# Fitting a nanobody to the charged strands of a DUF2283 protein

A surface made of exposed strands and charged side chains poses an awkward chemical problem. Water already serves those charges well, so a binder that covers them has to offer replacement partners, while finding enough nonpolar surface to make the exchange worthwhile. The site on this target, a DUF2283 domain-containing protein from Methanosarcinales, was largely acidic, with basic and hydrophobic residues mixed in.

Target sequence: MRIKVDLESDALYFRISEDPIEESEEISKGLILDYDAKGKVIGIEILDVKGKFKIEDLTGLKLELPTIAKAEA

Starting nanobody (VHH): QVQLVESGGGLVQPGGSLRLSCVASGFTFSRTSDNWFRQAPGKEREFVAGVDSVFDTTYYADSVKGRFTVSRDDAKNTVYLQMNSLKPEDTGVYYCKRYIYGRSLILWGQGTQVTVSS

The predicted pose of the binder on its target:
């Protein structure tokens, strides 16, 4: 997954897969989903980033992965 | 109104080279995902190469890696496909496709014919 904040375009982009974008839909104001040919979401675009977020909240990323539970007796 | 126009196709011998251009007219967009596709007679349209200006990446179908290079010139609002070491199986109609970030807009060109034969 690749993430880019583009302050010039006032947008936040997520790229989940490098596949070609076959279809795109603005599902609510300023929220766009991009789909591949199989209908899977491969991209997310958030517009009006300056109006939705404090920019300082976008300067870091913390990925919290689930703990894989072991089988215990 | 935005339109894509391909050019640079033609007849070439095996081992030759061609450079395709995809010129976007009308409104200029700097955040795009641009792709080249091709379609041979009796076959499905297939992905060839792509360039993404948001993530600054290029990517290629396995059949063209090392032979084709995709690039863009933002000042001319043009995407190029440099095709080297052409083979008869590269024959087909080549289409450019542009996805415009932030606009949910996908544009297709009308295609340019590439024929590779001896």
């Amino acid at each position: 997954m690749r993430i880019k904040v583009d302050l010039e375009s006032d947008a936040l982009y997520f790229r989940i897969s490098e596949d070609p974008i076959e279809e795109s839909e603005e599902i609510s104001k300023g929220l766009i989903l991009d789909y591949d040919a199989k209908g899977k979401v491969i991209g997310i675009e958030i517009l009006d980033v300056k109006g939705k977020f404090k920019i300082e909240d976008l300067t870091g990323l913390k990925l919290e992965l689930p703990t894989i539970a072991k089988a215990e007796a | 109104q935005v339109q894509l126009v391909e050019s640079g196709g033609g007849l070439v011998q095996p081992g030759g080279s061609l450079r395709l251009s995809c010129v976007a007219s009308g409104f200029t967009f700097s955040r795009t995902s641009d792709n080249w596709f091709r379609q041979a007679p009796g076959k499905e349209r297939e992905f060839v190469a792509g360039v993404d200006s948001v993530f600054d990446t290029t990517y290629y179908a396995d059949s063209v890696k090392g032979r084709f290079t995709v690039s863009r010139d933002d000042a001319k609002n043009t995407v190029y496909l440099q095709m080297n070491s052409l083979k008869p199986e590269d024959t087909g109609v080549y289409y450019c496709k542009r996805y415009i970030y932030g606009r949910s807009l996908i544009l297709w060109g009308q295609g340019t014919q590439v024929t590779v034969s001896s």

The structures and binding outcomes here were all computed predictions, and none was measured. Residues are numbered sequentially along each chain, with no antibody numbering scheme. Each design made a few swaps in the best binder so far, the incumbent, and was judged against it. Swapped residues always belong to the binder, and the partners they touched to the target.

## Around target R15 and E45

Design 1 was D52->Y/F55->Q, both in CDR2. D52 had formed a salt bridge with target R15, while F55 lay across R2, I3, K4, Y13 and R15, with a backbone hydrogen bond to R2. The pair was predicted to be very harmful. The binder could not be placed reliably, perhaps because R15 had lost a countercharge and an aromatic cover at once.

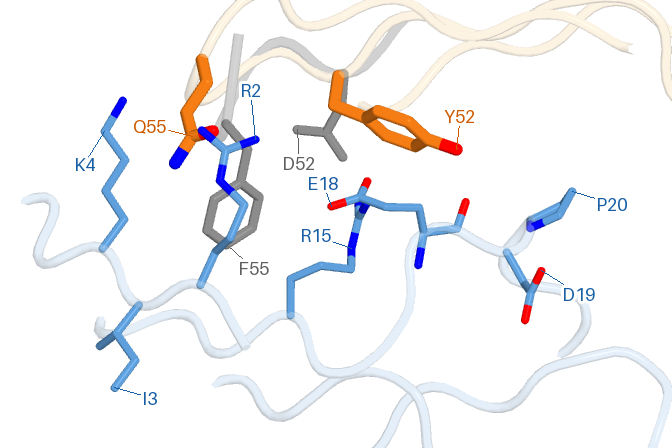
D52->Y/F55->Q laid onto the earlier pose near target R2, K4 and R15, with old side chains gray, new ones orange and target residues blue. Throughout, dashed lines are the polar contacts of just the one model drawn; the text counts only contacts that most of the models share.

Design 2 changed CDR3 with K97->N/Y101->W/G102->I. K97 had hydrogen-bonded to the backbone of target I21, Y101 had touched Y13 and E45 and bonded to R15, and G102 had made a backbone hydrogen bond to E45. This too was predicted to do great harm. With no dependable model of the complex, the blame could not be divided.

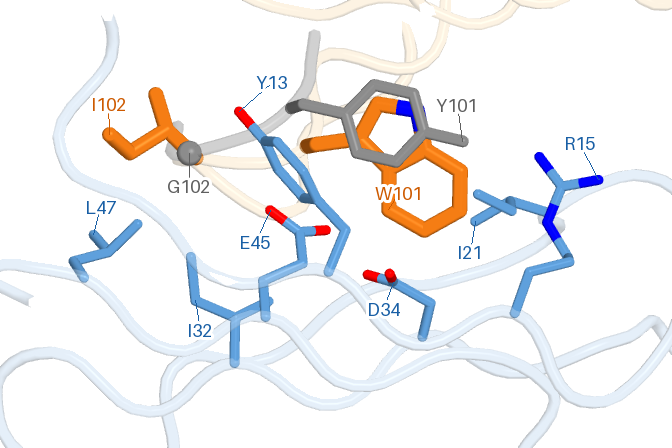
Y101->W/G102->I laid onto the earlier pose beside target Y13, R15, E45 and L47.

In design 3, D52->F/S104->Y replaced the acid paired with target R15 and a serine that sat against S24 and hydrogen-bonded to it. The prediction was strongly harmful, and no clear binding mode emerged. Loss of the salt bridge, shared with design 1, was one plausible cause.

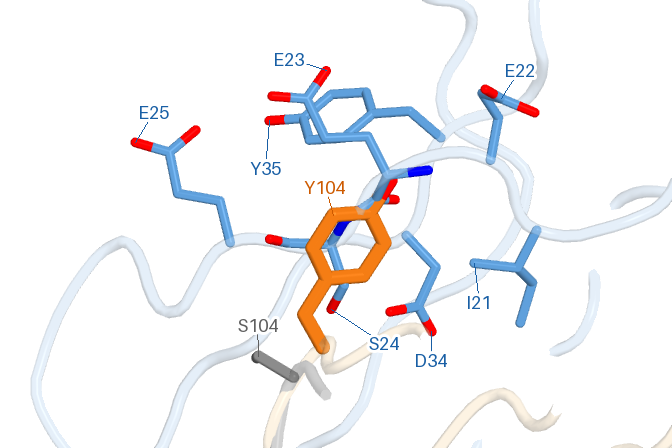
S104->Y laid onto the earlier pose near target E22, E23, S24 and E25.

Design 4, Y101->N/G102->Y, altered the tyrosine lying by target Y13, R15 and E45 and the glycine bonded to E45. It was predicted to be harmful. N101 hydrogen-bonded to E45, while Y102 kept the backbone bond, bonded to D6 and spread over S9, A11, E45 and L47. Those gains may not have repaid the missing ring at 101, and binder R31 now also sat near the like charge of target K4.

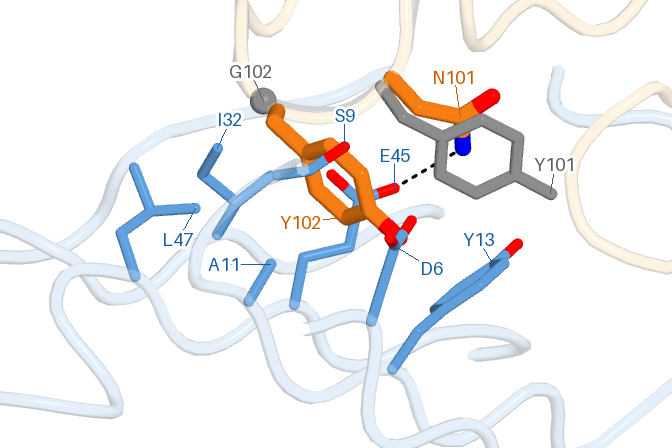
Y101->N/G102->Y among target D6, S9, Y13, E45 and L47.

## The patch around target S24 and D34

Design 5 combined Y99->I/S104->Y. Y99 had rested against target I21 and hydrogen-bonded to S24, D34 and E45, with S104 also holding S24. The modelled effect was harmful. I99 reached only I21, whereas Y104 covered S24, E25, E26 and I32 and bonded to E26. Isoleucine has no hydroxyl, so the polar partners of the old tyrosine were probably left poorly served.

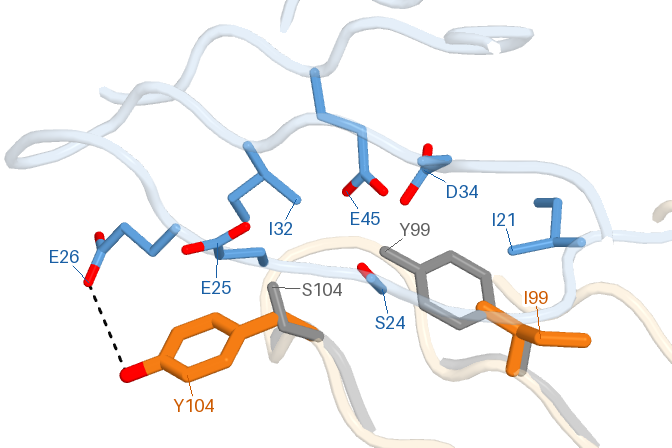
Y99->I/S104->Y with target I21, S24, E26, D34 and E45.

Design 6, F55->L/Y99->I, swapped that same tyrosine along with the ring spanning target R2, I3, K4, Y13 and R15. Harm was again predicted. L55 retained only R2 and R15, and I99 only I21, suggesting that the smaller aliphatic side chains covered too little of the strands.

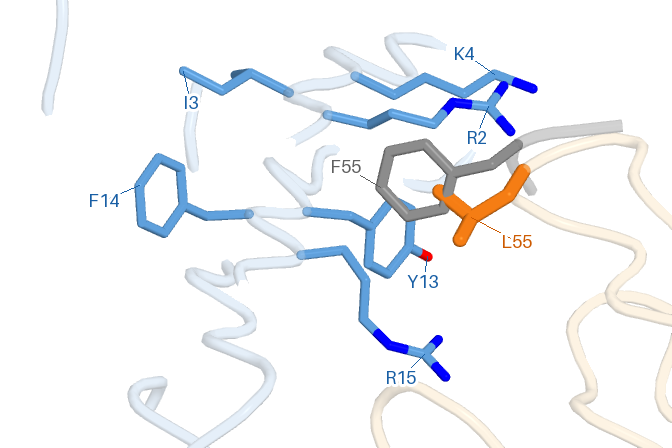
F55->L against target R2, I3, K4, Y13 and R15.

Design 7 was R31->N/Y101->R/S104->Y. In CDR1, R31 had formed salt bridges with target D6 and E8 and a hydrogen bond with S9; Y101 had bonded to R15, and S104 to S24. The trio was predicted to be severely harmful. The complex was too uncertain to read, although removing salt bridges and bringing a positive charge toward R15 could both have hurt.

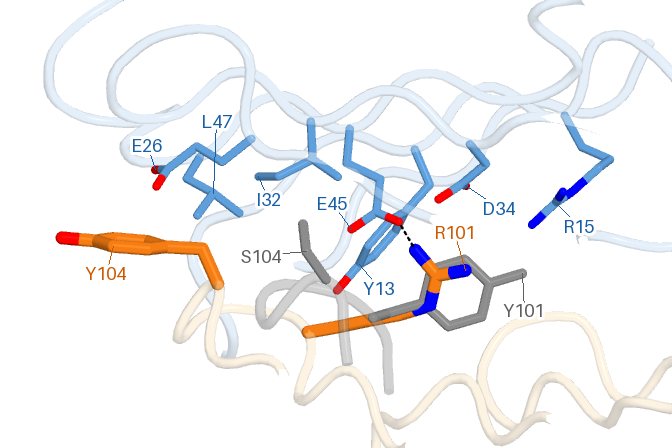
Y101->R/S104->Y near target Y13, R15, E26, D34 and E45.

With V54->Y/G102->V, design 8 enlarged a valine that touched target Y13 and made a backbone hydrogen bond to K4, plus the glycine at E45. It came out as very harmful in the prediction, without a settled placement. Crowding near those backbone bonds was possible, but no contacts were available to confirm it.

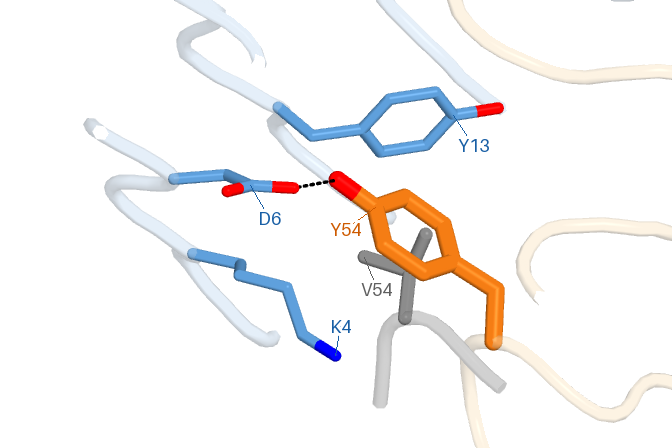
V54->Y beside target K4, D6 and Y13.

Design 9, Y99->L/S104->N, changed both residues bonded to target S24, including the tyrosine that also reached D34 and E45. The predicted harm was large, and the binder's position was unresolved. As with isoleucine, leucine presumably could not stand in for the tyrosine's hydrogen bonds.

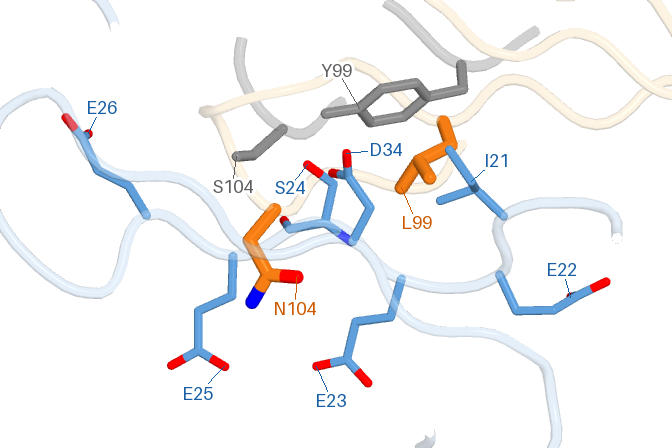
Y99->L/S104->N near target I21, E23, S24 and D34.

## From target R15 to the loop at S9

Design 10 made the swaps S33->G/D52->G/G102->A. S33 had only grazed target R15, D52 had paired with it, and G102 had bonded to E45. The set was predicted to be highly harmful. No trustworthy complex resulted; the missing acid was again a suspect, and extra glycines may have loosened the loops.

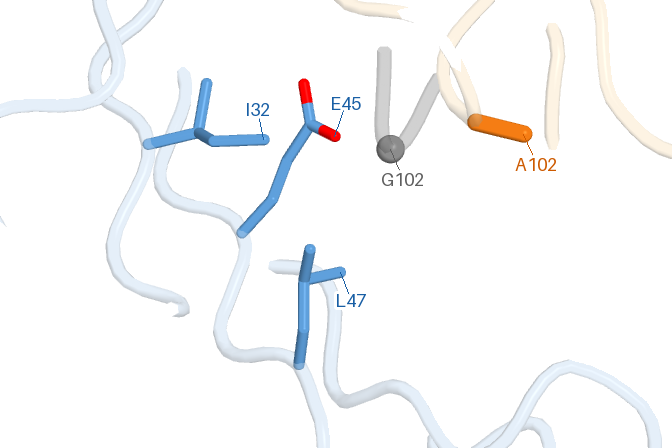
G102->A laid onto the earlier pose by target I32, E45 and L47.

Design 11, Y101->W/S104->H, replaced the tyrosine at target Y13, R15 and E45 and the serine at S24. It was predicted to be harmless, about level with the starting design, which remained the incumbent. W101 lay against Y13, R15, I21 and E45, and H104 against S24, E25, E26 and I32. Broader contact may have offset the hydrogen bonds given up. Tryptophan alone was therefore unlikely to explain design 2.

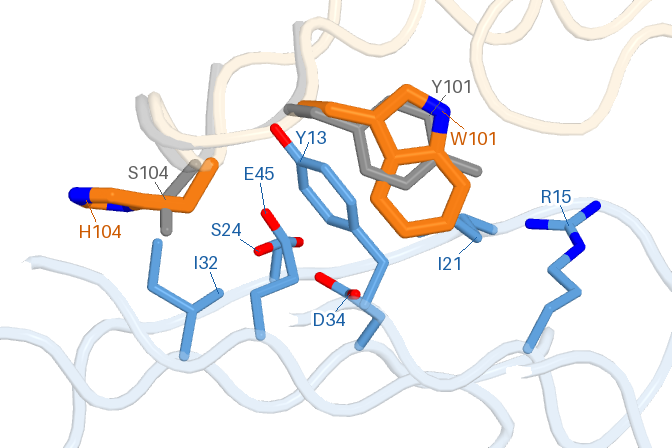
Y101->W/S104->H among target Y13, R15, I21, S24 and E45.

In design 12, R31->E/G102->Q reversed the charge facing target D6 and E8 and added a side chain to the glycine at E45. The pair was predicted to be helpful and became the incumbent. Q102 kept the backbone bond, hydrogen-bonded to Y13 and touched L47. E31 bonded to S9 and Y13 but sat close to the like charge of D6. The new hydrogen bonds plausibly outweighed that repulsion, though neither swap was tested alone.

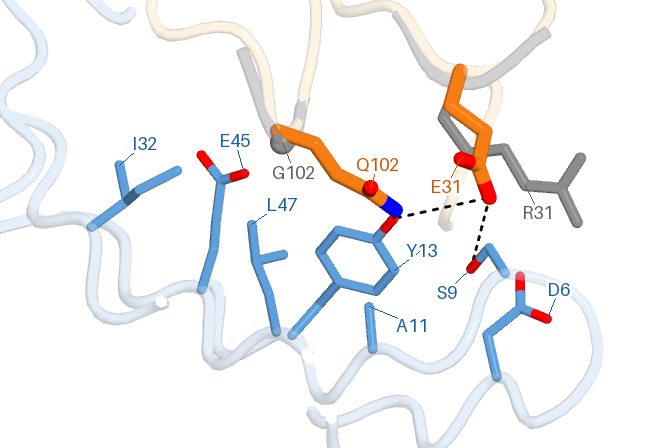
R31->E/G102->Q with target D6, S9, Y13, E45 and L47.

Design 13 applied E31->R/S33->E, reverting the glutamate beside target D6 and replacing the serine at the fringe of R15. This was also predicted to help, and it took over as incumbent with Q102 retained. R31 regained its salt bridges to D6 and E8. E33 formed a salt bridge with R15, leaned on I21 and hydrogen-bonded to its backbone. Both positions now faced opposite charges, a likely source of the gain.

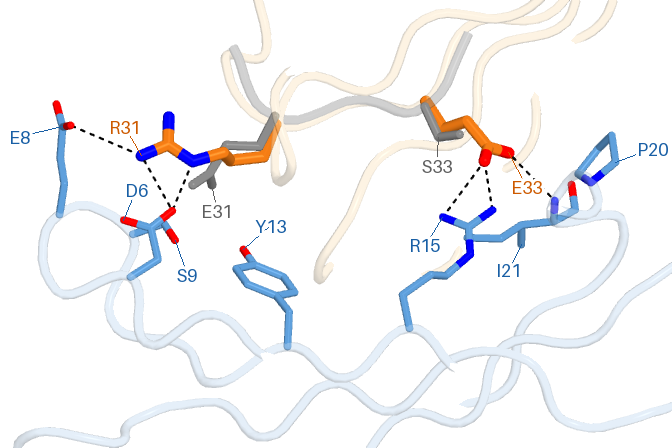
E31->R/S33->E with target D6, E8, R15 and I21.

Design 14 was Y59->G/Y101->R/Q102->E. Y59 had touched target E18, Y101 had contacted Y13, R15, I21 and E45, and Q102 had engaged S9, Y13, E45 and L47. The computed outcome was very harmful. G59 and E102 made no lasting contact, and R101 paired with D34 and E45 but stood near R15. That repulsion and the vacated surface probably cost more than the new salt bridges returned.

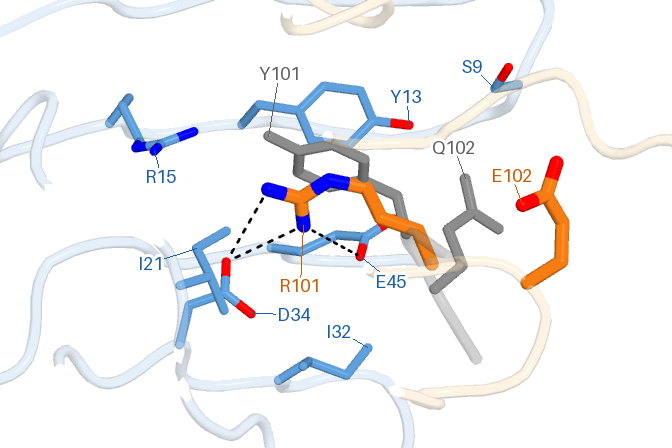
Y101->R/Q102->E near target S9, Y13, R15, D34 and E45.

Design 15, D52->A/V54->Q/Q102->L, changed the acid at target R15, the valine at K4 and Y13, and the glutamine bonded to S9, Y13 and E45. It was predicted to be markedly harmful. The binder docked differently, with A52 disengaged, Q54 at E8, and L102 against K4, Y13 and E45. The lost polar contacts may have been holding the earlier orientation.

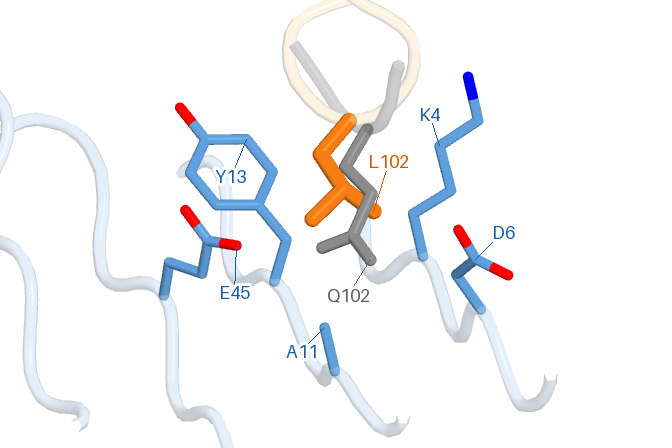
Q102->L near target K4, Y13 and E45, with the old binder laid onto the new pose.

## The loop at target E18 and its neighbouring strands

Design 16 introduced D56->S/T57->F/Y59->F in CDR2. In the incumbent, D56 only brushed target K4, T57 touched R2, and Y59 touched E18. The swaps were predicted to be helpful, and all were carried forward. S56 had no steady partner, but F57 lay across R2, R15 and E18, and F59 along E18, D19 and P20. Aromatic faces suit arginine, proline and the carbon stems of acidic side chains, which could explain the joint gain.

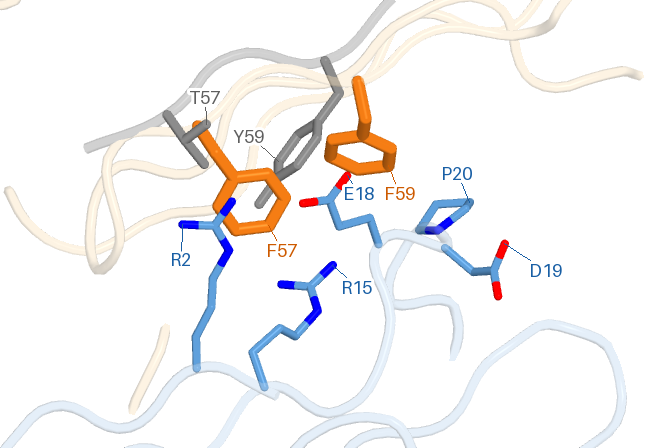
T57->F/Y59->F against target R2, R15, E18, D19 and P20.

In design 17, E33->V/I106->T replaced the glutamate bound to target R15 and I21 and an isoleucine resting on E22 and E23. The prediction was harmful. V33 scarcely reached its neighbours, T106 lost regular contact, and binder F37 came away from target P20 and E22. Both the missing salt bridge and the thinner nonpolar contact probably mattered.

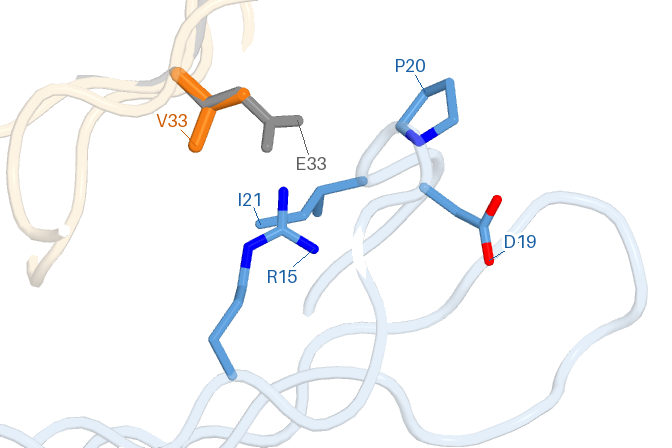
E33->V beside target R15, D19, P20 and I21.

Design 18, F57->G/S104->L, swapped the ring over target R2, R15 and E18 and the serine bonded to S24. Together they were predicted to be harmful. G57 no longer engaged the target, while L104 covered S24, E25, E26 and I32 without the hydrogen bond. The wider reach at 104 apparently did not make up for the losses.

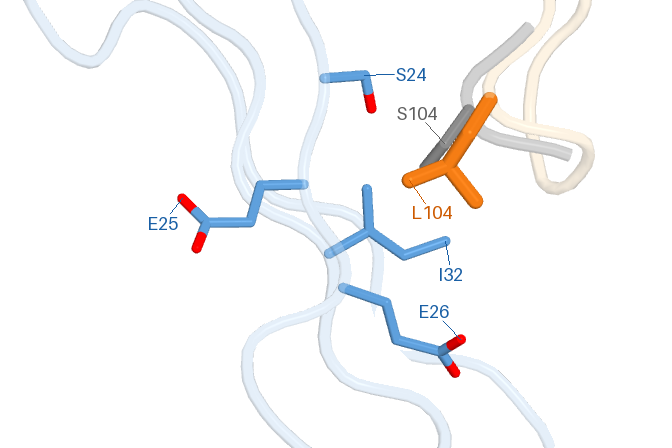
S104->L with target S24, E25, E26 and I32.

Design 19 was F55->L/S104->E. F55 had covered target R2 through K4 and Y13 through R15, and S104 had bonded to S24. The pair was predicted to be very harmful. The binder shifted to another pose, where E104 formed salt bridges with R2 and K4 and L55 just skimmed E8. Since leucine had kept its place in design 6, an acid facing the acidic stretch around S24 was the likelier trigger, although the backgrounds differed.

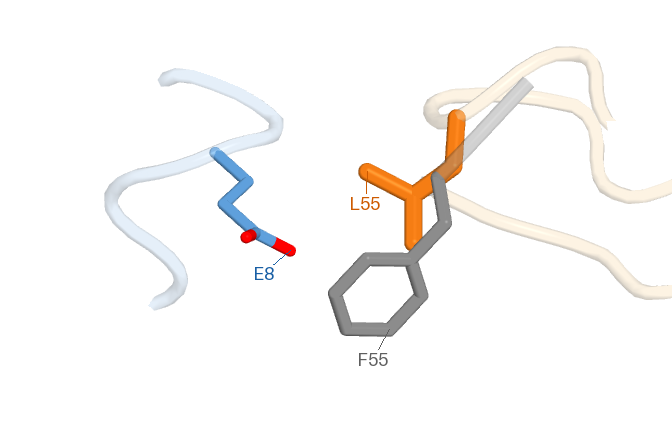
F55->L near target E8, with the old binder laid onto the new pose.

## The interface as a whole

Design 16 was the overall best. It carried S33->E/D56->S/T57->F/Y59->F/G102->Q, and its confidently modelled interface was predicted to be far better than the starting one.

Final sequence: QVQLVESGGGLVQPGGSLRLSCVASGFTFSRTEDNWFRQAPGKEREFVAGVDSVFSFTFYADSVKGRFTVSRDDAKNTVYLQMNSLKPEDTGVYYCKRYIYQRSLILWGQGTQVTVSS

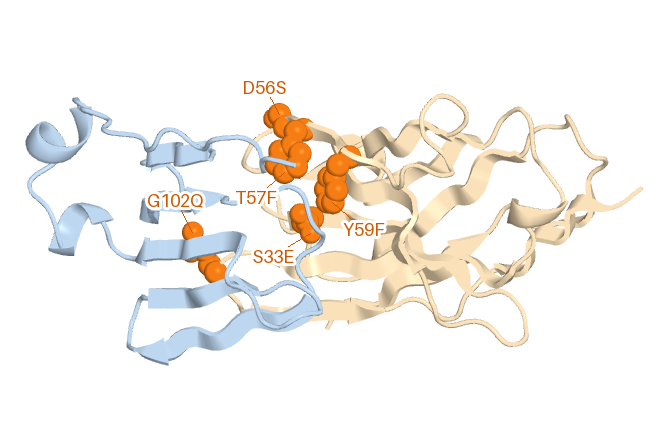
The final complex, with the target pale blue, the binder pale orange and side chains that differ from the start as orange spheres.

The predictions favored charges matched to their immediate neighbours: acids at binder positions 33 and 52 for target R15, and arginine at 31 for target D6 and E8, although glutamate there was tolerated alongside Q102. They favored phenylalanines at binder positions 55, 57 and 59, covering the basic strands and the E18 to P20 loop, and an aromatic ring at 101 against target Y13. Hydrogen bonds came from binder Y99, facing target S24, D34 and E45, and from a neutral glutamine at 102, facing S9 and Y13. Binder V54 and I106 added nonpolar contact, as did the untested framework residues F37 and F47.

Because swaps always came in groups, the warnings rested on recurring patterns. Every design that replaced binder D52, F55 or Y99 was predicted to be harmful, as were both that enlarged V54, and no design with a bigger residue at 104 came out ahead. The predictions also disfavored designs with arginine at 101, beside target R15, or glutamate at 102 or 104, near the target's own acids.